Side-chain swaps in a minibinder against a YraN family protein

The target is a YraN family protein from Rhodanobacteraceae, or possibly one domain of it.

Target sequence: MRAAGALFEQRACAELQRAGLKLLDRNYTTRYGEIDLVMLDRDTVAFVEVRHRLTNSHGHAATTVTASKQRKLVQTAELWLATHPYYGNHPCRFDVVSYDGPVDRAEMAWWKQAFDAM

Starting minibinder sequence: MSLLAELEKFKSEVEKGSFKNWEEVISKLEPIAKRFRAEIIDSPDLDLWVLKDNLFEVVEENNEDKEYLLEILEIAIDLVKKNQ

Co-folded model of the target and the binder:
């Protein structure tokens, strides 16, 4: 069902791993929402949202996470930390990996700390 | 009414500001997005699947970005024409 979404989540994970991050979890789902990737960047837990838009706009619109989405991500991230207490004292952040354009030539961007939350 | 005609009509309504508020825009968009999803279920064109996700993103996120909605509707119209 979401073959293109799974493809880009897998690509994002590979790119982040190439940058030195370690995968901690993927597709973590709660009643509050879902987090696409949970990664470890040195001592920081990065909660990653992966987006793909067919438009070619790359600016702030591509990286903007709505207040509603931010609340869902924060609630979901809080539960993840509560169920993984080893990481409870680690700093955390929320990142966006965006892909823009048609599937066969989408351009990737990685936006560290796309919003402030925790 | 065909999916293409429905998309074109909705895009025009959004362009003209025919809706009282964003809630009305979303109430009209949601059934269109569901129809779009149903009609592309067997398509191998991954761009259609991404476009479906883009439509549902607008429905589900409280983001009143009219310019973005018009842009993705234009792409949806082009993709539907291409796949006829």

Every complex described here is a computed model, and every binding outcome is a prediction, not a measurement.

1. Our model suggests that L46F severely hinders recognition of the target compared with the starting design, which serves as the reference until a mutant improves on it. Binder L46, in helix 3, rests against target A4 and V103. With phenylalanine there, the model finds no reliable way to dock the binder. The rigid ring is probably too bulky for a spot that leucine fits.

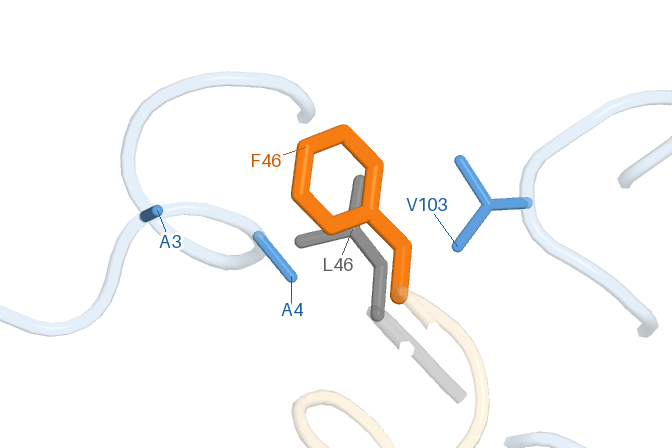
L46F beside target A3, A4 and V103, with the old side chain in gray, the new one in orange and target residues in blue. Throughout, dashed lines are the polar contacts of just the one model drawn; a bond that most other predictions lack is treated as absent in the text.

2. According to the structural model, N54T+L79M sharply decreases binding. Binder N54, in helix 3, hydrogen bonds to the backbone of target H52 and L54, while binder L79, in helix 4, only grazes target L54. The mutant has no dependable bound arrangement. Threonine is shorter than asparagine and lacks its amide, so lost backbone bonding is a plausible cause, though the swaps are not separated.

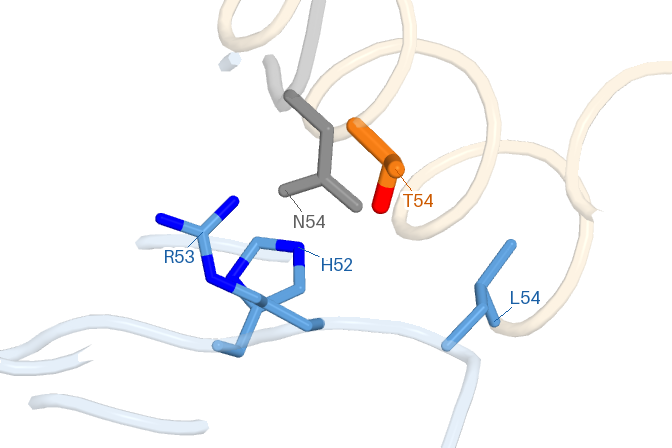
N54T with target H52, R53 and L54.

3. I26Y+E61D has a likely positive binding outlook. Binder position 26, in helix 2, makes no lasting target contact with either side chain. In helix 3, binder E61 forms a salt bridge with target R51, whereas the shorter D61 lies against target K69 and makes a backbone hydrogen bond to target T66. Binder E60 gains a backbone hydrogen bond to target K72, and binder N62 engages target S68, while binder E57 loses its bridges to target R51 and R53. The new contacts seem to outweigh the lost ones, but neither swap can be credited alone. Both enter the reference.

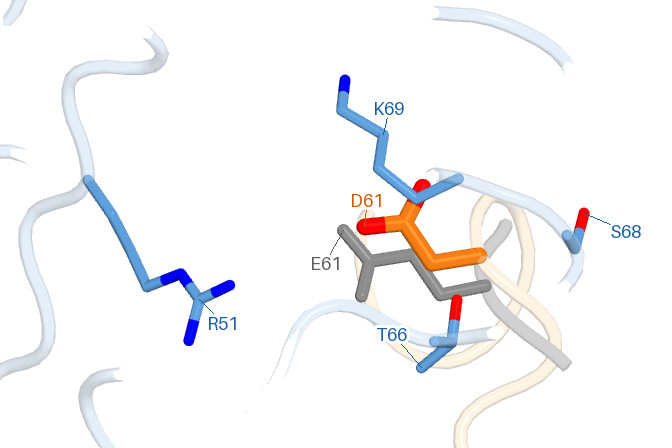
E61D with target R51, T66, S68 and K69.

4. L51F, within the binding region, is predicted to strongly disfavor binding. Binder L51, in helix 3, sits against L54 on a target loop, and the phenylalanine mutant cannot be placed on the target with confidence. Both side chains are hydrophobic, so the likely problem is the size and flat shape of the ring.

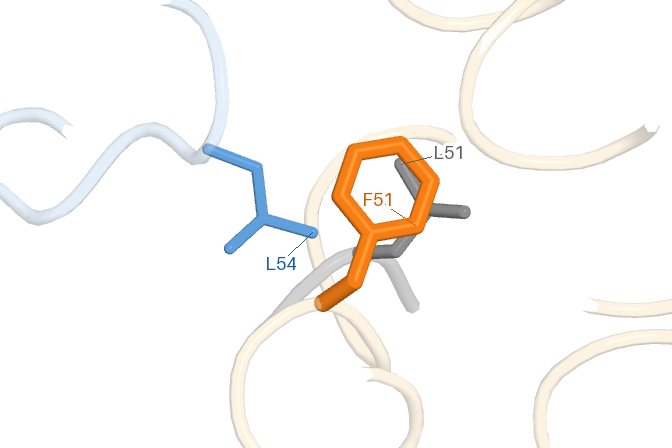
L51F laid onto the reference pose, beside target L54.

5. Our model suggests that N62E enhances recognition of the target. Binder N62, in a loop, both touches and hydrogen bonds to S68 on a target helix. Glutamate keeps the touch but drops the bond, so the contacts do not explain the gain. A negative charge may suit this lysine- and arginine-rich part of the target, although no new salt bridge appears. E62 joins the reference.

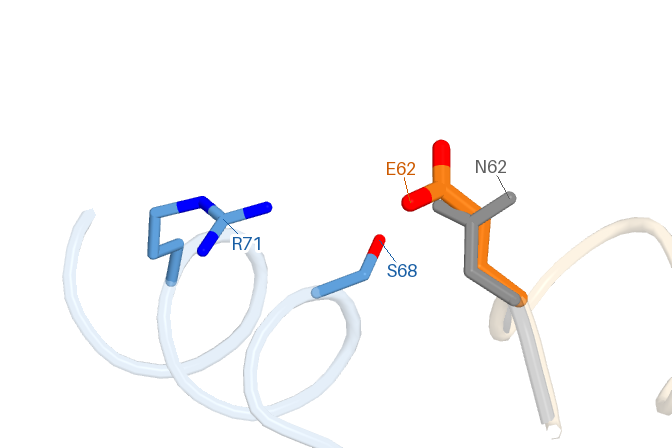
N62E with target S68 and R71.

6. According to the structural model, L51I+E62N decreases binding. Binder I51 still meets target L54, binder N62 recovers its hydrogen bond to target S68, and binder N54 picks up contact with target R53. An interface can thus gain contacts and still fare worse. Undoing the favorable N62E swap probably accounts for at least part of the decline, leaving the effect of isoleucine uncertain.

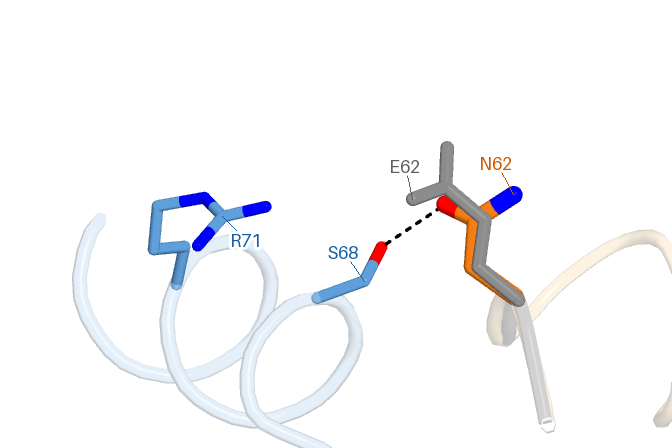
E62N with target S68 and R71.

7. For V50S, the binding outlook is likely neutral. Binder V50, in helix 3, nestles against target H52 and L54. Serine gives up that packing and hydrogen bonds to target H52 instead. The polar contact appears to offset the lost nonpolar one, and the reference keeps valine.

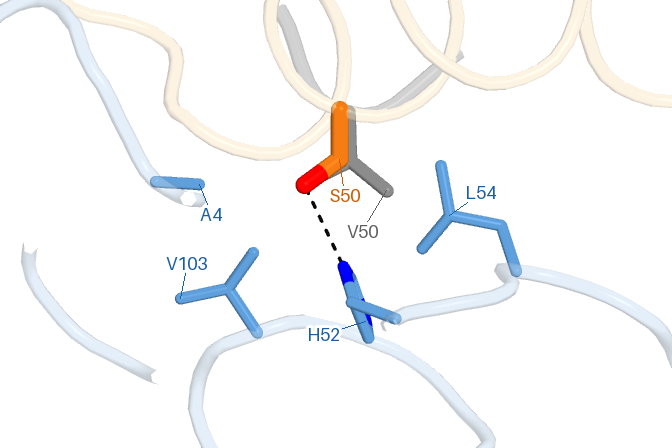
V50S with target A4, H52, L54 and V103.

8. D47N+L51M, in helix 3 of the binding region, is predicted to favor binding. Binder D47 lies against target L54 and P102 and hydrogen bonds to the backbone of target V103. N47 preserves all this and also packs against target V103, while binder M51 maintains the contact with target L54. A neutral amide may sit more comfortably than a charge among these nonpolar loop residues, and flexible methionine may mold itself to the target leucine. Their separate contributions are unknown, and both are carried forward.

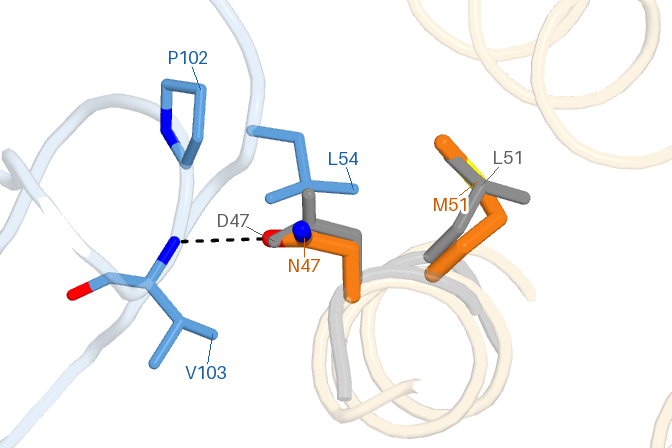
D47N+L51M with target L54, P102 and V103.

9. Our model suggests that N63M+Y68F has little effect on recognition of the target. Binder loop position 63 only brushes target R53 and T66 with either residue. In helix 4, binder Y68 lies against target R53 and T55 and, in the current reference, hydrogen bonds to that arginine. F68 keeps the packing without the bond, which suggests that the ring matters more than its hydroxyl. Neither swap is kept.

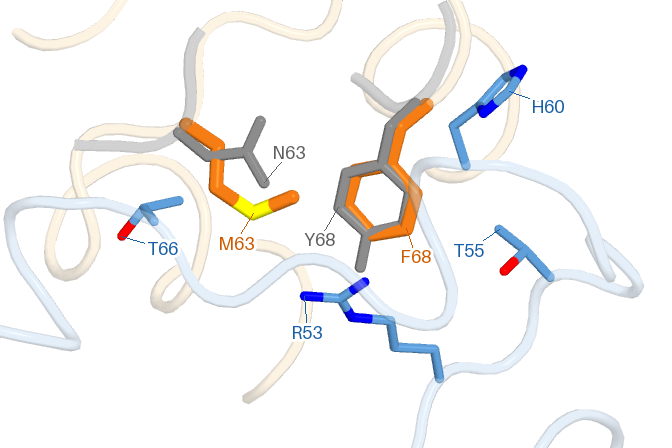
N63M+Y68F with target R53, T55, H60 and T66.

10. According to the structural model, N47M+E71T greatly decreases binding. Methionine cannot reproduce the side-chain hydrogen bond from binder N47 to the backbone of target V103. In helix 4, threonine shortens binder E71, which normally reaches target T55. No trustworthy complex emerges, and either swap could be responsible.

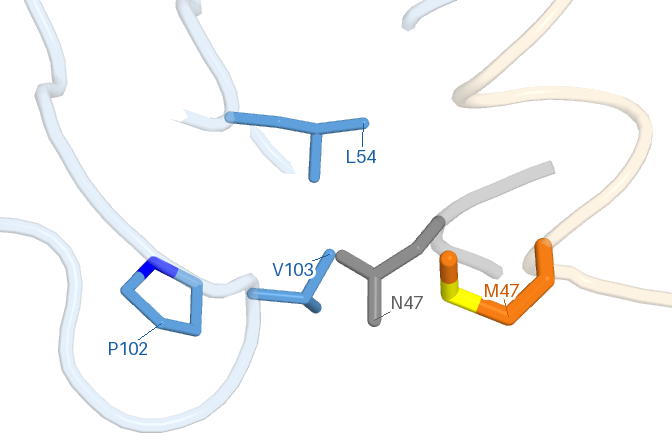
N47M with target L54, P102 and V103.

11. The binding outlook for M51G+E57A is likely very negative. Glycine removes the side chain with which binder M51 covers target L54, and may also loosen helix 3. Alanine removes the charge of binder E57, which in the current reference again forms a salt bridge with R53 on a target strand. The model cannot settle on a bound position, and the two losses cannot be weighed separately.

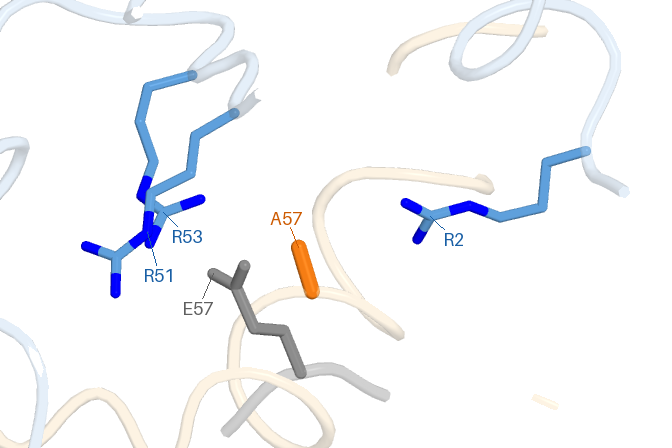
E57A with target R2, R51 and R53.

12. N47V, within the binding region, is predicted to heavily disfavor binding. This single swap is enough to leave the docking uncertain. Valine might seem a natural partner for target L54, P102 and V103, but its branched, nonpolar side chain cannot hydrogen bond to the target backbone. Aspartate and asparagine both make that bond, and valine and methionine cannot, so binder position 47 appears to need a short polar group.

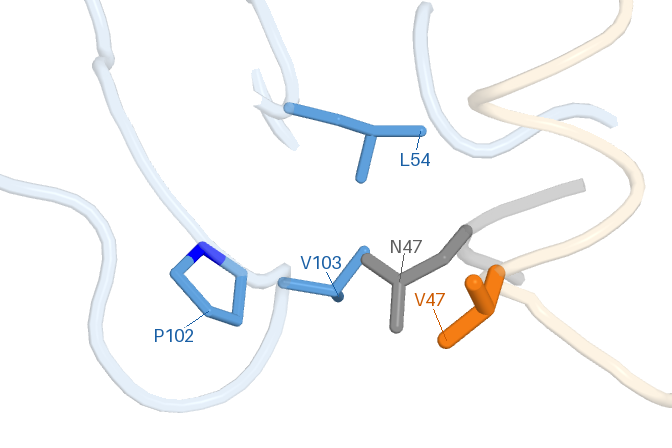
N47V with target L54, P102 and V103.

13. Our model suggests that W49F+E62L greatly hinders recognition of the target. Binder W49, in helix 3, leans on target M1 and R2, whereas the smaller F49 meets target A3. Binder L62 still touches target S68 but carries no charge. Nearby, binder V50 gains contact with target A4 and V103, and binder D53 with target R2, while binder N47 loses its packing against target V103. The smaller ring, the missing charge or both may underlie the drop.

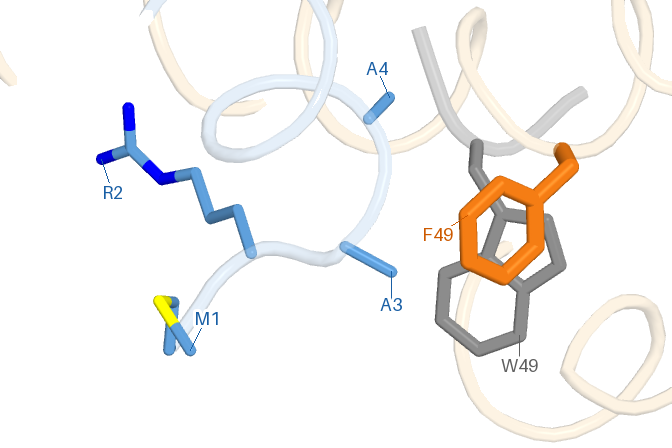
W49F with target M1, R2, A3 and A4.

14. According to the structural model, M51I+I75K decreases binding. Binder I51 still contacts target L54. In helix 4, binder I75 fits against target L54 and T55, but K75 only skims these and target N56. Binder N47 also loses its packing against target V103. A charged lysine is probably a poor cover for the target leucine, though isoleucine at binder position 51 may share the blame, having appeared in an earlier unfavorable pair.

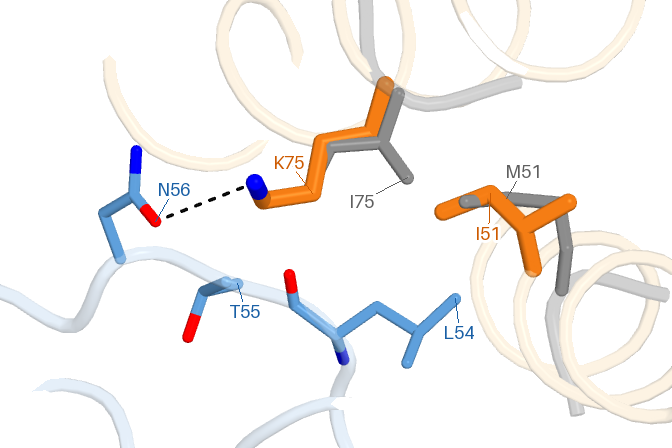
M51I+I75K with target L54, T55 and N56.

15. L46F+V50Q carries a strongly negative predicted binding outlook. Both swaps enlarge helix 3 side chains, where binder L46 meets target A4 and V103 and binder V50 meets target H52 and L54. No convincing bound arrangement remains. L46F had this effect alone in the starting design, so the mutant says little about glutamine.

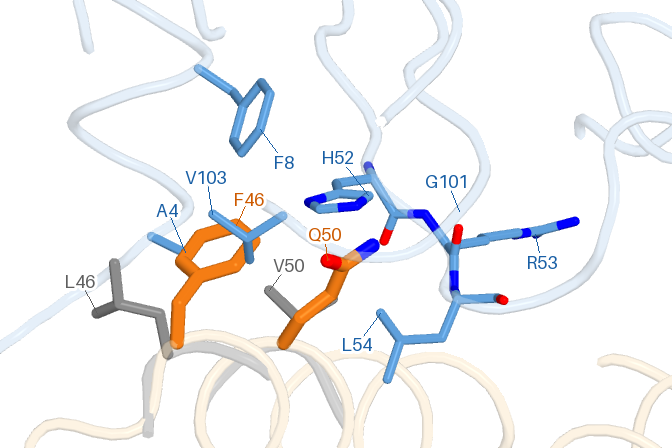
L46F+V50Q laid onto the reference pose, with target A4, H52, L54 and V103 among the residues shown.

16. Y68E+I75T, in helix 4 of the binding region, is expected to disfavor binding. Binder E68 forms a salt bridge with target R53 but gives up the ring's packing against target R53 and T55. Binder T75 retains contact with target L54 alone, and binder E71 also parts from target T55. The new bridge apparently cannot make up for the packing lost around that target threonine.

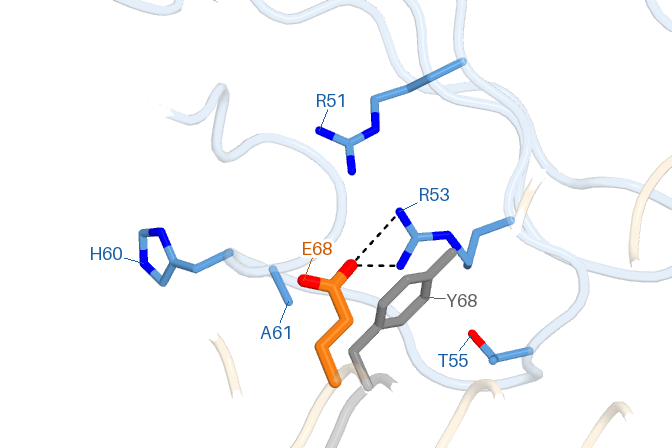
Y68E with target R51, R53, T55, H60 and A61.

17. Our model suggests that N54T+L79Q severely hinders recognition of the target. Binder T54 loses the hydrogen bonds to the backbone of target H52 and L54 and makes only glancing contact, while binder Q79 has no stable partner. The binder shifts, bringing its V50 against target A4 and V103 and its D53 into a hydrogen bond with the backbone of target A4. Binder W49, E60 and D61 lose their contacts with target M1, K72 and K69, respectively. Both N54T mutants fare very poorly, which points to the asparagine, although each also changes binder L79.

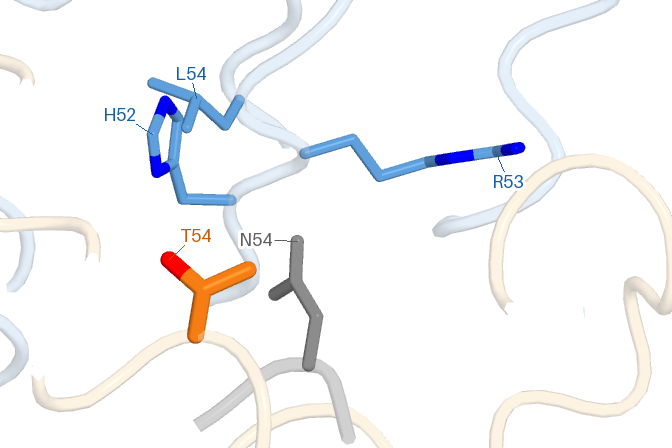
N54T with target H52, R53 and L54.

The best design overall is mutant 8, which carries I26Y+D47N+L51M+E61D+N62E relative to the start. Its interface is modeled with confidence, and it is predicted to bind far better than the starting design.

Final minibinder sequence: MSLLAELEKFKSEVEKGSFKNWEEVYSKLEPIAKRFRAEIIDSPDLNLWVMKDNLFEVVEDENEDKEYLLEILEIAIDLVKKNQ

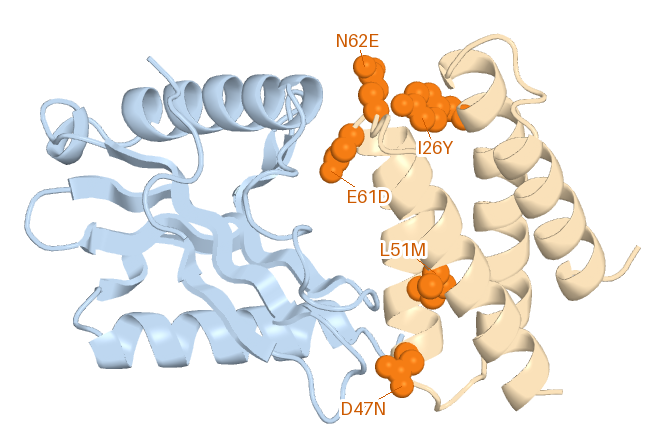
The whole final complex, with the target in pale blue, the binder in pale orange and the side chains that differ from the start as orange spheres.

The predictions favor a binder whose helices 3 and 4 gather around target L54 and T55 and bond to the neighboring target backbone. That means short polar side chains at binder positions 47 and 54: asparagine at 47 for the backbone of target V103, and asparagine at 54 for that of target H52 and L54. Around them, the models prefer nonaromatic hydrophobic residues, namely leucine at binder position 46, methionine or leucine at 51 and isoleucine at 75. Binder position 50 accepts valine or serine, and 68 appears to suit an aromatic ring, with or without a hydroxyl.

Toward the edges, the favored binder keeps W49 against the target's N-terminus, E57 paired with target R53, E71 against target T55, and E60, D61 and E62 along the target stretch from T66 to K72. Of these, only E62 is supported by a swap made alone.

The clearest things to avoid, according to the predictions, are phenylalanine at binder position 46 or 51 and valine at 47. Evidence from paired swaps also argues against threonine at binder position 54, glycine or isoleucine at 51, and polar or charged residues at 75.